User: A binder must pay for stripping water from a protein surface, by fitting against its oily side chains and satisfying its polar groups. How does that work out on tail completion protein gp17 from the Pseudomonas putida group?

The target is: MKYPPIFQVATADPEVLSLLGASPVRLYMFGLAPDKPVGTYAVWQVVRGSPDNFLAGRPDVEAYGLQVDVYAPTAALARAAGHAIEYAIELSARVTGYNGESLETETGLYRYSFEVDWVVQR

The starting minibinder, our first baseline, is: SLKKAKKYKMKMMKKIYKLMQKGEFEEALKLSKEAAKELKEIAEEEGSEEAKEVYEEFKIFINNIIQQMEFQYDSEEAKEAIAELKKLLQ

A model of the two together, with the target as the first chain:
């Protein structure tokens, strides 16, 4: 496994699917969410990581810092979906930061943001 | 140029993603191969860490496309496209 399998790991959890849907799952890589998503959705992006470090004779692991942003019509839904994603990935990734909660005044959506370190083995 | 490579990557990711959502796997695969080739060449020509990161991010995107296809589709056409997409990550 060379790249972080966040979609596969998160969507194996039924609670994530109950909050983000299943046809399609509203879990998007950065830049790919629709312009006006309906309901609760999450966006993830790589914010740290360099697989080239292993070419310099380092251990046989790659580490990726991911930021996850959850958006929802209510703060409770954003928090619930964020917690569900955190729980779903906790055996594969370590939550390293909580970036906060906010109201996006342009959209009226609540945002729950956290960061993880995802370690993958080559 | 690095700025052009980032813009090209995002444009191609959006096109490929829409095609995958529509079940247009042959065209999604064609664009994926084209974009992977172009971004790899740019990374090799420029040699910078930033250019390599653009190419690596595209491969991360392809890995995510594979995961979403595996979740959404069971057809033999989808399985064939997945197998071809996995070759881009090798």
């Amino acid at each position: 496994m060379k790249y972080p399998p966040i979609f596969q790991v998160a969507t194996a959890d039924p609670e994530v699917l109950s909050l983000l849907g299943a046809s399609p799952v509203r879990l998007y890589m950065f830049g790919l969410a629709p312009d006006k998503p309906v309901g609760t959705y999450a966006v993830w992006q790589v914010v740290r990581g360099s697989p080239d470090n292993f070419l310099a004779g380092r251990p046989d692991v790659e580490a990726y810092g991911l930021q996850v942003d959850v958006y929802a019509p209510t703060a409770a839904l954003a928090r619930a979906a964020g917690h569900a994603i955190e729980y779903a990935i906790e055996l594969s990734a370590r939550v390293t930061g909580y970036n906060g909660e906010s109201l996006e005044t342009e959209t009226g959506l609540y945002r729950y943001s956290f960061e993880v370190d995802w370690v993958v083995q080559r | 140029s690095l700025k052009k490579a980032k813009k090209y990557k995002m444009k191609m990711m959006k096109k490929i993603y829409k095609l995958m959502q529509k079940g247009e796997f042959e065209e999604a695969l064609k664009l994926s191969k084209e974009a992977a080739k172009e971004l790899k060449e740019i990374a090799e020509e420029e040699g910078s860490e930033e250019a390599k990161e653009v190419y690596e991010e595209f491969k991360i995107f392809i890995n995510n496309i594979i995961q979403q296809m595996e979740f959404q589709y069971d057809s033999e056409e989808a399985k064939e496209a997945i197998a071809e997409l996995k070759k881009l990550l090798q």

Model: This site mixes aromatic and aliphatic side chains with exposed backbone, and the binder meets it mainly through helix 3. All structures and effects on binding here are computed, not measured. Replaced residues are always the binder's, and the residues they touch are the target's.

User: The first step puts glutamine in place of Met13, arginine in place of Asn63 and valine in place of Leu89. Met13 touches Met29 and Leu32, the others Tyr3. How does this variant bind?

Model: Far more weakly than the baseline, by prediction. No reliable pose emerges, so no single replacement can be blamed.

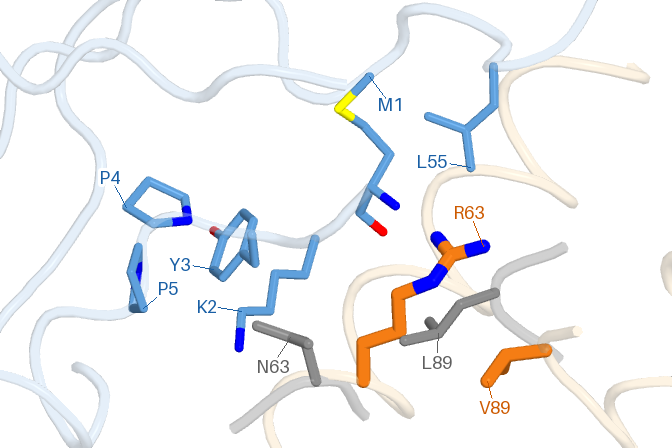
Arg63 and Val89 near target Tyr3 and Pro4, with old side chains gray, new ones orange and target residues blue. These views use one predicted model apiece and draw its polar contacts as dashes; the text follows the consensus of the predictions, so the two can differ.

User: Would you expect glutamate in place of Lys52 and leucine in place of Lys59 to loosen the hold? Lys52 has no stable contact, while Lys59 packs against and hydrogen-bonds to Tyr3, near Lys2.

Model: No, the predicted hold tightens, and this becomes the baseline. Glu52 makes no lasting contact, and Leu59 still rests on Tyr3. Removing a positive charge beside the target's Lys2 plausibly helps.

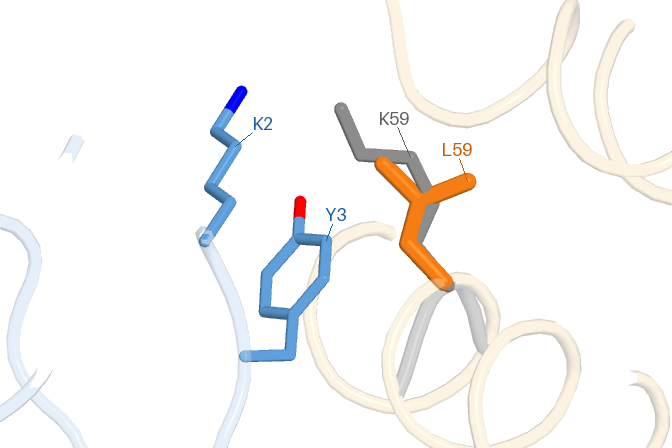
Leucine in place of Lys59, with target Lys2 and Tyr3.

User: Characterise methionine in place of Asn63, on Tyr3, with threonine in place of Gln67. That glutamine touches Pro5, Phe7 and Gln8, hydrogen-bonding to the backbone of the last two.

Model: Predicted binding is severely impaired, with no trustworthy pose. Threonine may be too short to reach that backbone, though methionine could also contribute.

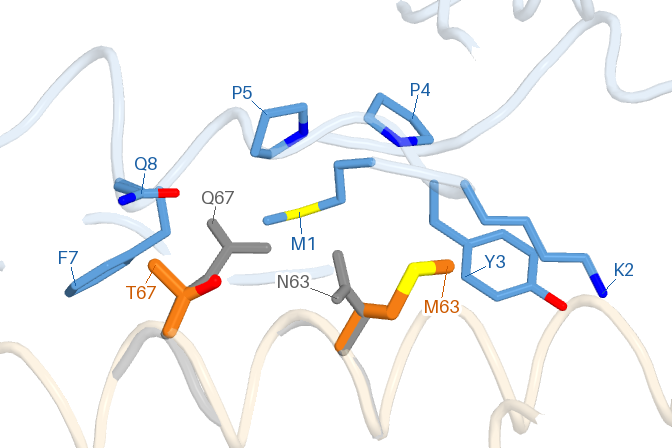
Thr67 and Met63 laid onto the earlier pose, near target Tyr3, Phe7 and Gln8.

User: Estimate the effect of lysine in place of Glu52, phenylalanine in place of Asn64 and histidine in place of Gln68. Asn64 touches Trp44, Gln68 touches Phe7, and Glu52 is free.

Model: It is predicted to impair binding. Phe64 reaches Phe7, Met29, Leu32 and Trp44, and His68 keeps Phe7, while the binder's Met13 loses Leu32. The contacts don't clearly explain the decline.

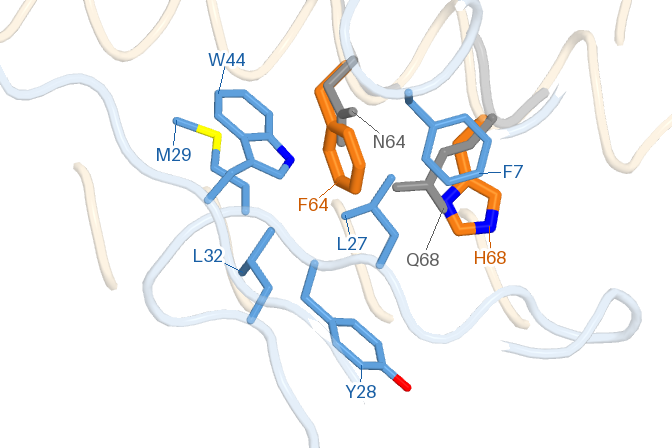
Phe64 and His68 with target Phe7, Met29 and Trp44.

User: True or false: tyrosine in place of the backbone-bonding Gln67, with phenylalanine in place of Leu89, on Tyr3, would outperform the baseline.

Model: False, it is predicted to do far worse and finds no convincing pose. A rigid ring probably cannot reproduce the glutamine amide's hydrogen bonds, although Phe89 may share the blame.

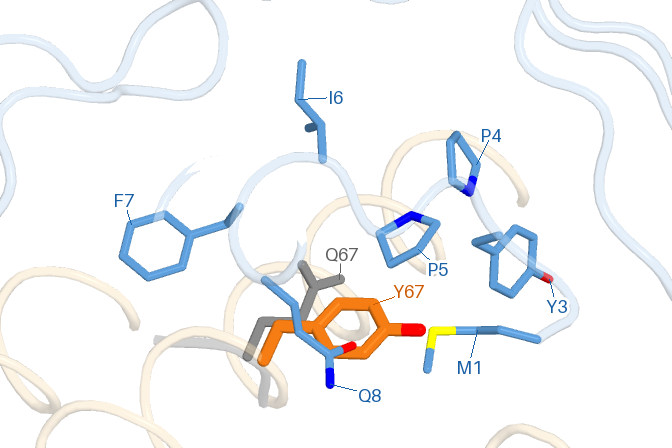
Tyr67 laid onto the earlier pose, beside target Pro5, Phe7 and Gln8.

User: Describe binding with tyrosine in place of Asn64, on Trp44, and leucine in place of Gln68, on Phe7.

Model: It is modelled as tighter, giving a new baseline. Leu68 keeps Phe7. The binder's Tyr64 contacts Phe7, Tyr28, Met29, Leu32 and Trp44, and hydrogen-bonds to the backbone of Leu27 and Met29, while its Met13 loses Leu32. The hydroxyl may suit this oily patch edged with backbone, but the earlier phenylalanine had different companions, so the comparison is loose.

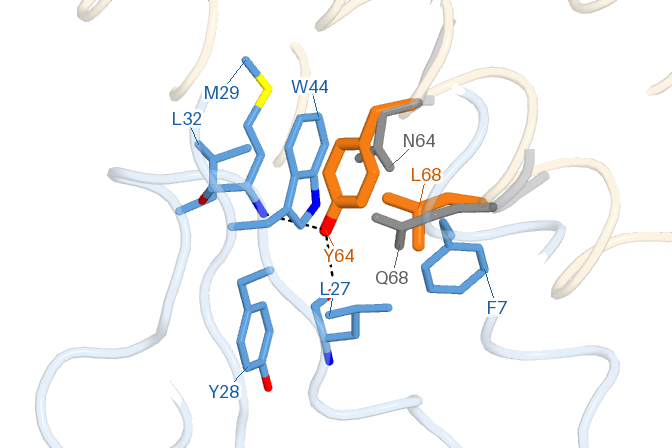
Tyr64 and Leu68 with target Phe7, Leu27, Met29 and Trp44.

User: Would glutamate in place of Ile60 and histidine in place of Phe71 loosen the hold? Ile60 sits against Tyr3, Trp44, Val46 and the target's Tyr64, and Phe71 against Phe7, Thr11, Leu17, Ala22 and Val25.

Model: Yes, the computed hold loosens greatly. Glu60 lies among Tyr3, Met29, Trp44 and Val46, where burying a charge is probably costly. His71 bonds to the Ala22 backbone but loses Thr11 and Leu17.

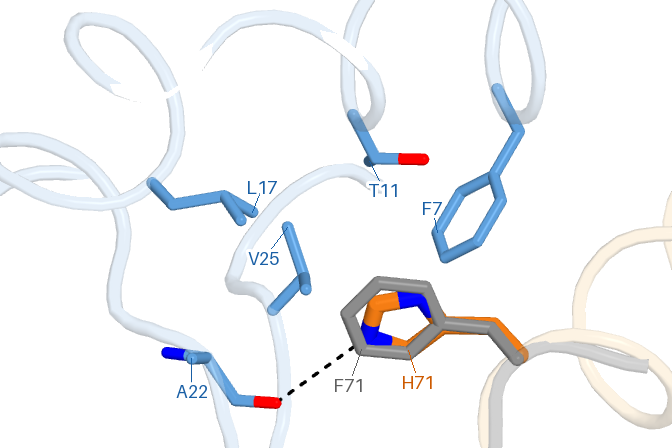
Histidine in place of Phe71, with target Phe7, Ala22 and Val25.

User: Characterise tyrosine in place of Leu59, on Tyr3, with isoleucine in place of Phe71, in that same pocket.

Model: Predicted binding is heavily impaired. Tyr59 retains Tyr3, but Ile71 reaches only Phe7, suggesting that this pocket needs a large ring to span it.

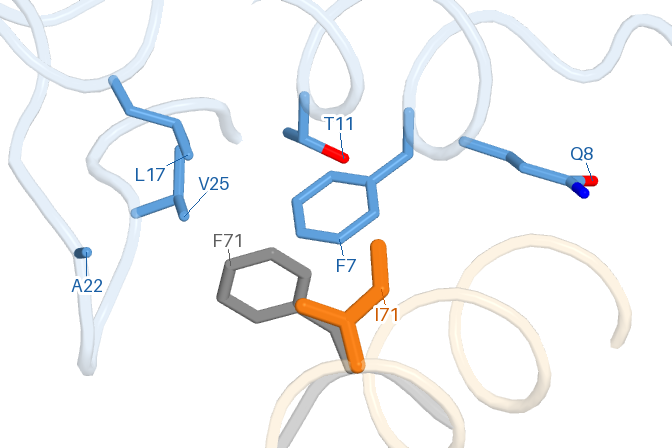
Isoleucine in place of Phe71, with target Phe7, Thr11 and Val25.

User: Estimate the effect of leucine in place of Glu57, serine in place of Asn63 and tyrosine in place of Gln72. Glu57 grazes Met29, Asn63 touches Tyr3, and Gln72 has no regular partner.

Model: It is predicted to improve binding, and all three enter the baseline. Leu57 meets Val46, Ser63 keeps Tyr3, and Tyr72 lies against Phe7 and Pro24, hydrogen-bonding to the Val25 backbone. The binder's Glu56 gains the target's Tyr64, while its Phe71 loses Leu17. Covering more oily surface may explain the gain.

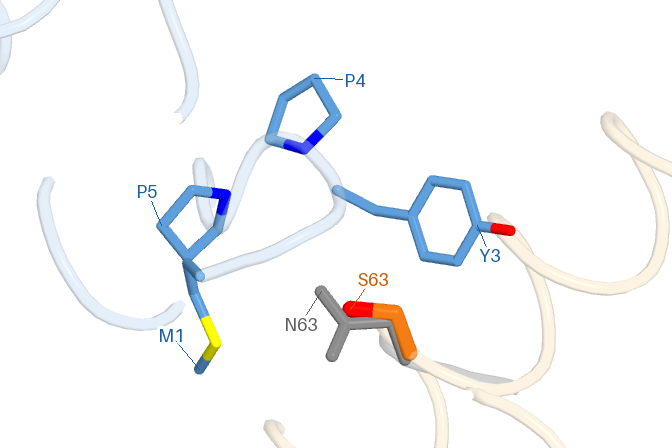
Serine in place of Asn63, near target Tyr3 and Pro4.

User: True or false: asparagine in place of Tyr64, glutamine in place of Leu68 and lysine in place of Tyr72 would beat the baseline. All three old residues touch Phe7, and both tyrosines bond to backbone.

Model: False, the predictions roughly tie, and the baseline stays. Asn64 keeps only Trp44, Gln68 keeps Phe7, and Lys72 has no stable partner. The binder's Gln67 gains a bond to the Pro4 backbone and its Phe71 regains Leu17, perhaps compensating. Neither tyrosine appears indispensable.

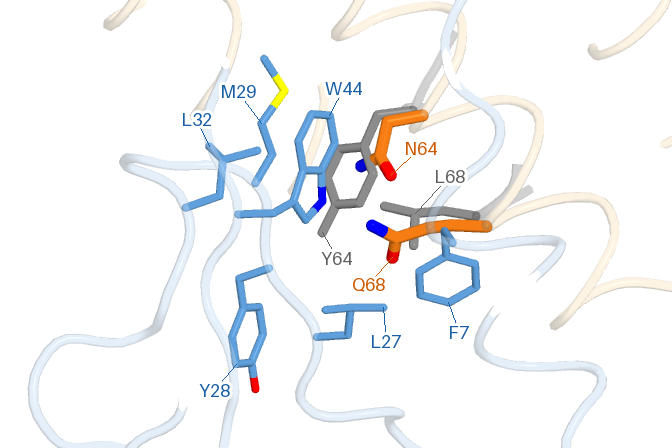
Asn64 and Gln68 with target Phe7 and Trp44.

User: Describe binding with valine in place of Glu56, glutamate in place of Tyr64 and phenylalanine in place of Tyr72. Besides the tyrosines' contacts, this involves Glu56 touching Tyr3 and bonding to the target's Tyr64, near Glu62.

Model: It is predicted to be weaker. Val56 shifts to Phe54, Phe72 touches only Val25, and Glu64 keeps just Met29 and Trp44. Since neutral asparagine was tolerated, charge at position 64 is one suspect.

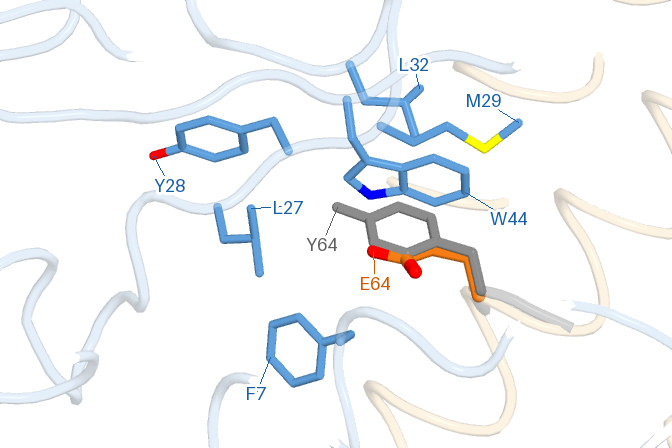
Glutamate in place of Tyr64, with target Met29 and Trp44.

User: Would glutamine in place of Leu68, on Phe7, and phenylalanine in place of Tyr72, on Phe7, Pro24 and Val25, loosen the hold?

Model: No, the modelled hold is about unchanged. Gln68 keeps Phe7, and Phe72 touches Val25 without the hydrogen bond. That suggests the previous decline came from position 56 or 64.

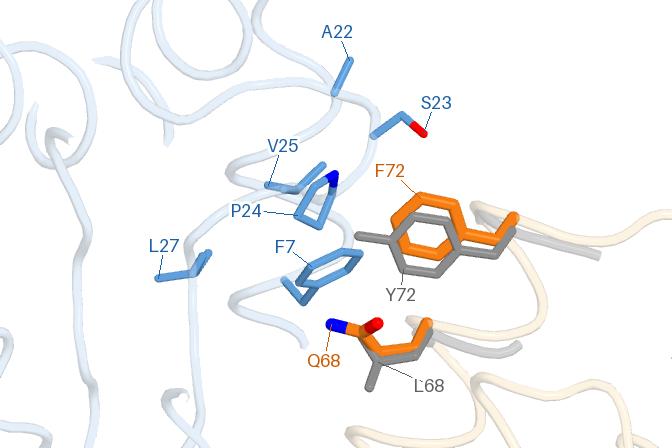
Phe72 and Gln68 with target Phe7, Pro24 and Val25.

User: Characterise isoleucine in place of Leu2, away from the interface, with phenylalanine in place of Tyr17, on Leu32. Both are in helix 1.

Model: Predicted binding is essentially unchanged. Phe17 still meets Leu32, so the hydroxyl seems unnecessary.

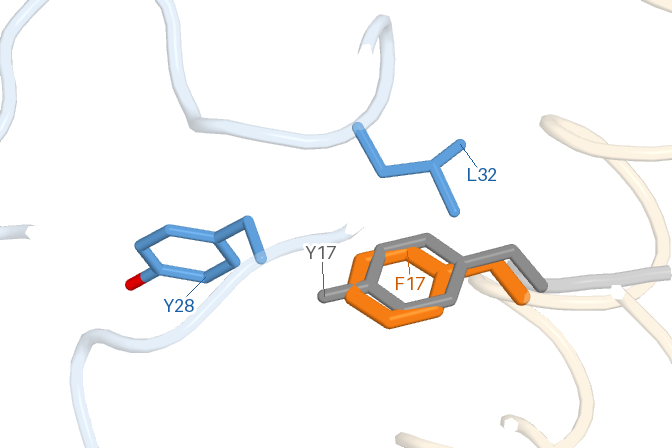
Phenylalanine in place of Tyr17, with target Tyr28 and Leu32.

User: Estimate the effect of leucine in place of Ile60, asparagine in place of Gln67 and aspartate in place of Leu68. Ile60 sits by Trp44, Gln67 bonds to the Phe7 and Gln8 backbone, and Leu68 touches Phe7.

Model: It is expected to impair binding greatly. Leu60 stays well surrounded, but it and the binder's Glu56 lose the target's Tyr64. Asn67 makes neither backbone bond, probably being too short, and Asp68 hardly reaches Phe7. Any of these could matter.

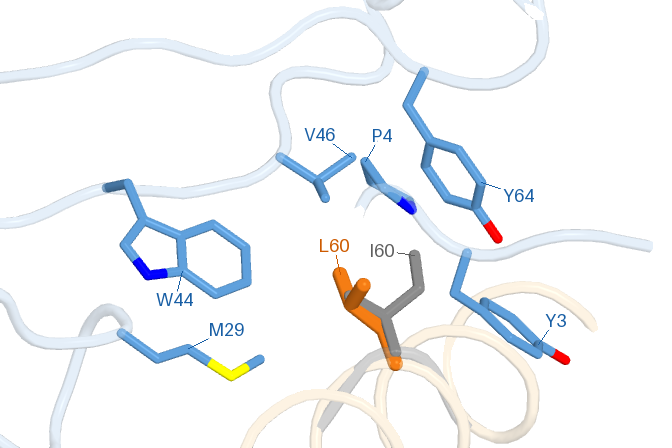
Leucine in place of Ile60, with target Tyr3, Trp44 and Val46.

User: True or false: aspartate in place of Glu56, on Tyr3 and the target's Tyr64, with tyrosine in place of Phe71, on Phe7, Thr11 and Val25, would outperform the baseline.

Model: False, they are expected to be about level. Asp56 keeps the hydrogen bond to the target's Tyr64. Tyr71 keeps the pocket contacts and adds a bond to the Ala22 backbone, so either large ring seems to fit.

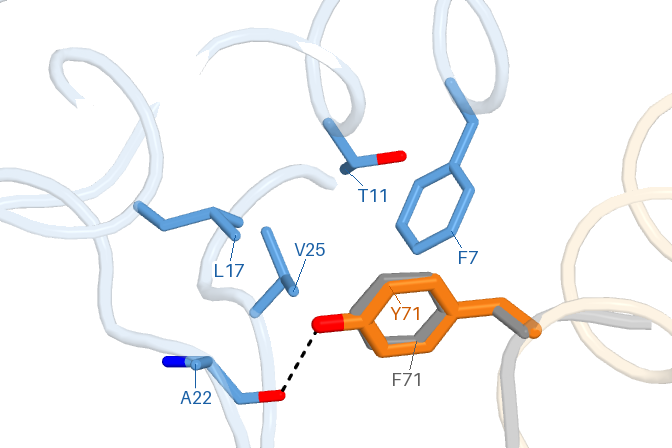
Tyrosine in place of Phe71, with target Phe7, Thr11, Ala22 and Val25.

User: Describe binding with lysine in place of Glu56, by Tyr3, and lysine in place of Tyr64, by Met29 and Trp44.

Model: It is predicted to be far weaker, without a dependable pose. Charge in the oily patch may again be costly, and Lys56 cannot accept a hydrogen bond as the acids can.

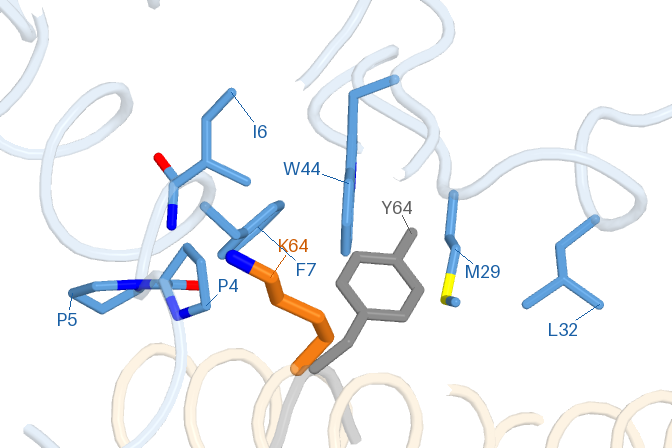
Lys64 laid onto the earlier pose, near target Phe7, Met29 and Trp44.

User: Would alanine in place of Met10, proline in place of Leu57 and isoleucine in place of Tyr64 loosen the hold? Met10 brushes Phe30, Leu57 touches Val46, and Tyr64 fills the Trp44 patch.

Model: Yes, drastically in the prediction, with no credible pose. Proline lacks a backbone NH and may disrupt helix 3, though the other replacements cannot be cleared.

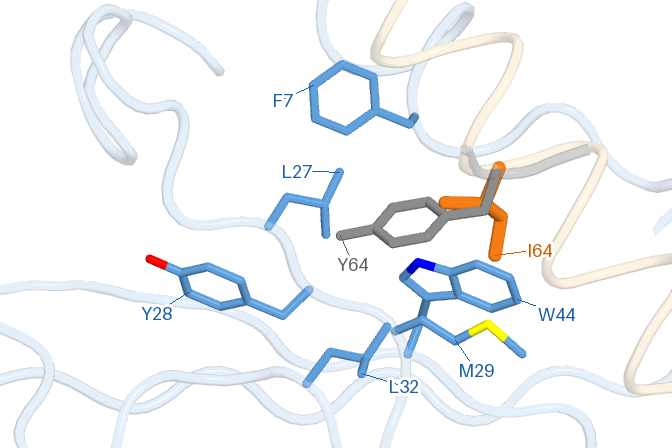
Ile64 laid onto the earlier pose, near target Met29, Leu32 and Trp44.

User: Characterise valine in place of Lys14, which skims Gly31 and Leu32, with threonine in place of Glu53, which has no steady partner.

Model: Computed binding is about the same. Val14 also just skims those residues and Thr53 stays free, so both positions look peripheral.

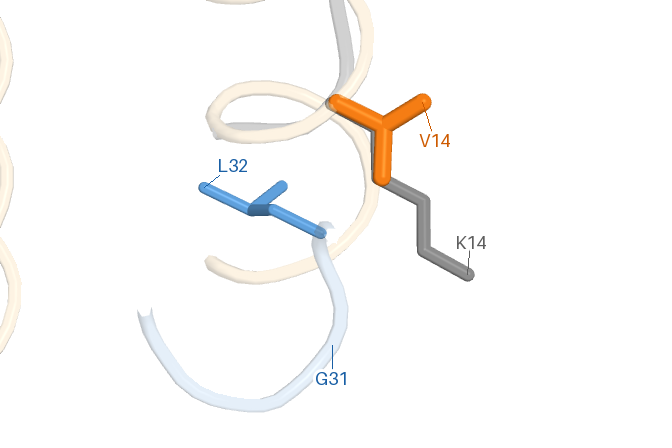
Valine in place of Lys14, with target Gly31 and Leu32.

User: Estimate the effect of arginine in place of Lys33, serine in place of Ala36 and serine in place of Asp74. These lie in helix 2 and a loop, without stable target contacts.

Model: It is predicted to maintain binding, presumably because the new residues also stay off the interface.

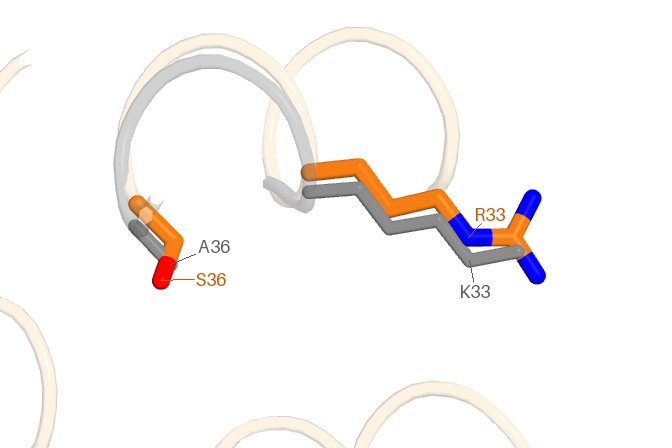
Arg33 and Ser36, with no target residue close enough to draw.

User: Which design comes out best, and what does this target want?

Model: The best is the baseline carrying Glu52, Leu57, Leu59, Ser63, Tyr64, Leu68 and Tyr72. It has a confidently modelled interface and is predicted to bind far better than the start.

Its sequence is: SLKKAKKYKMKMMKKIYKLMQKGEFEEALKLSKEAAKELKEIAEEEGSEEAEEVYELFLIFISYIIQLMEFYYDSEEAKEAIAELKKLLQ

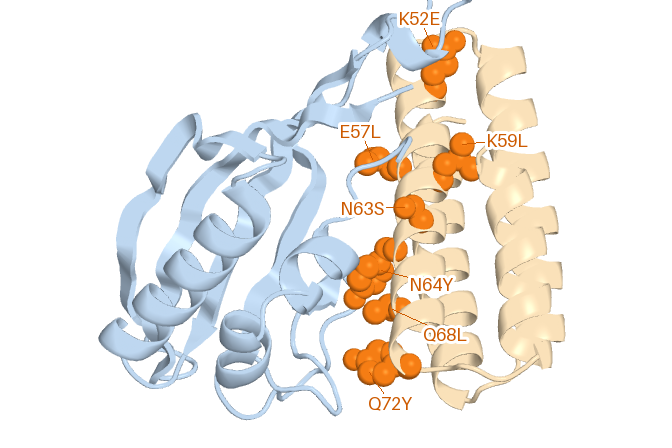
The final complex, with the target pale blue, the binder pale orange and side chains that differ from the start as orange spheres.

The predictions favor an intact helix 3 with Ile60 against the target's Tyr3, Trp44 and Val46, Gln67 reaching the Phe7 and Gln8 backbone, and phenylalanine or tyrosine at 71. They also favor leucines at 57 and 59, and an acid at 56 to bond with the target's Tyr64. Tyrosines at binder positions 64 and 72 and leucine at 68 appear in improved designs but are replaceable.

They disfavor charge at 60 or 64, replacing Gln67, a smaller side chain at 71, proline within helix 3 and perhaps lysine near the target's Lys2. Because replacements always came in groups, these assignments remain inferences.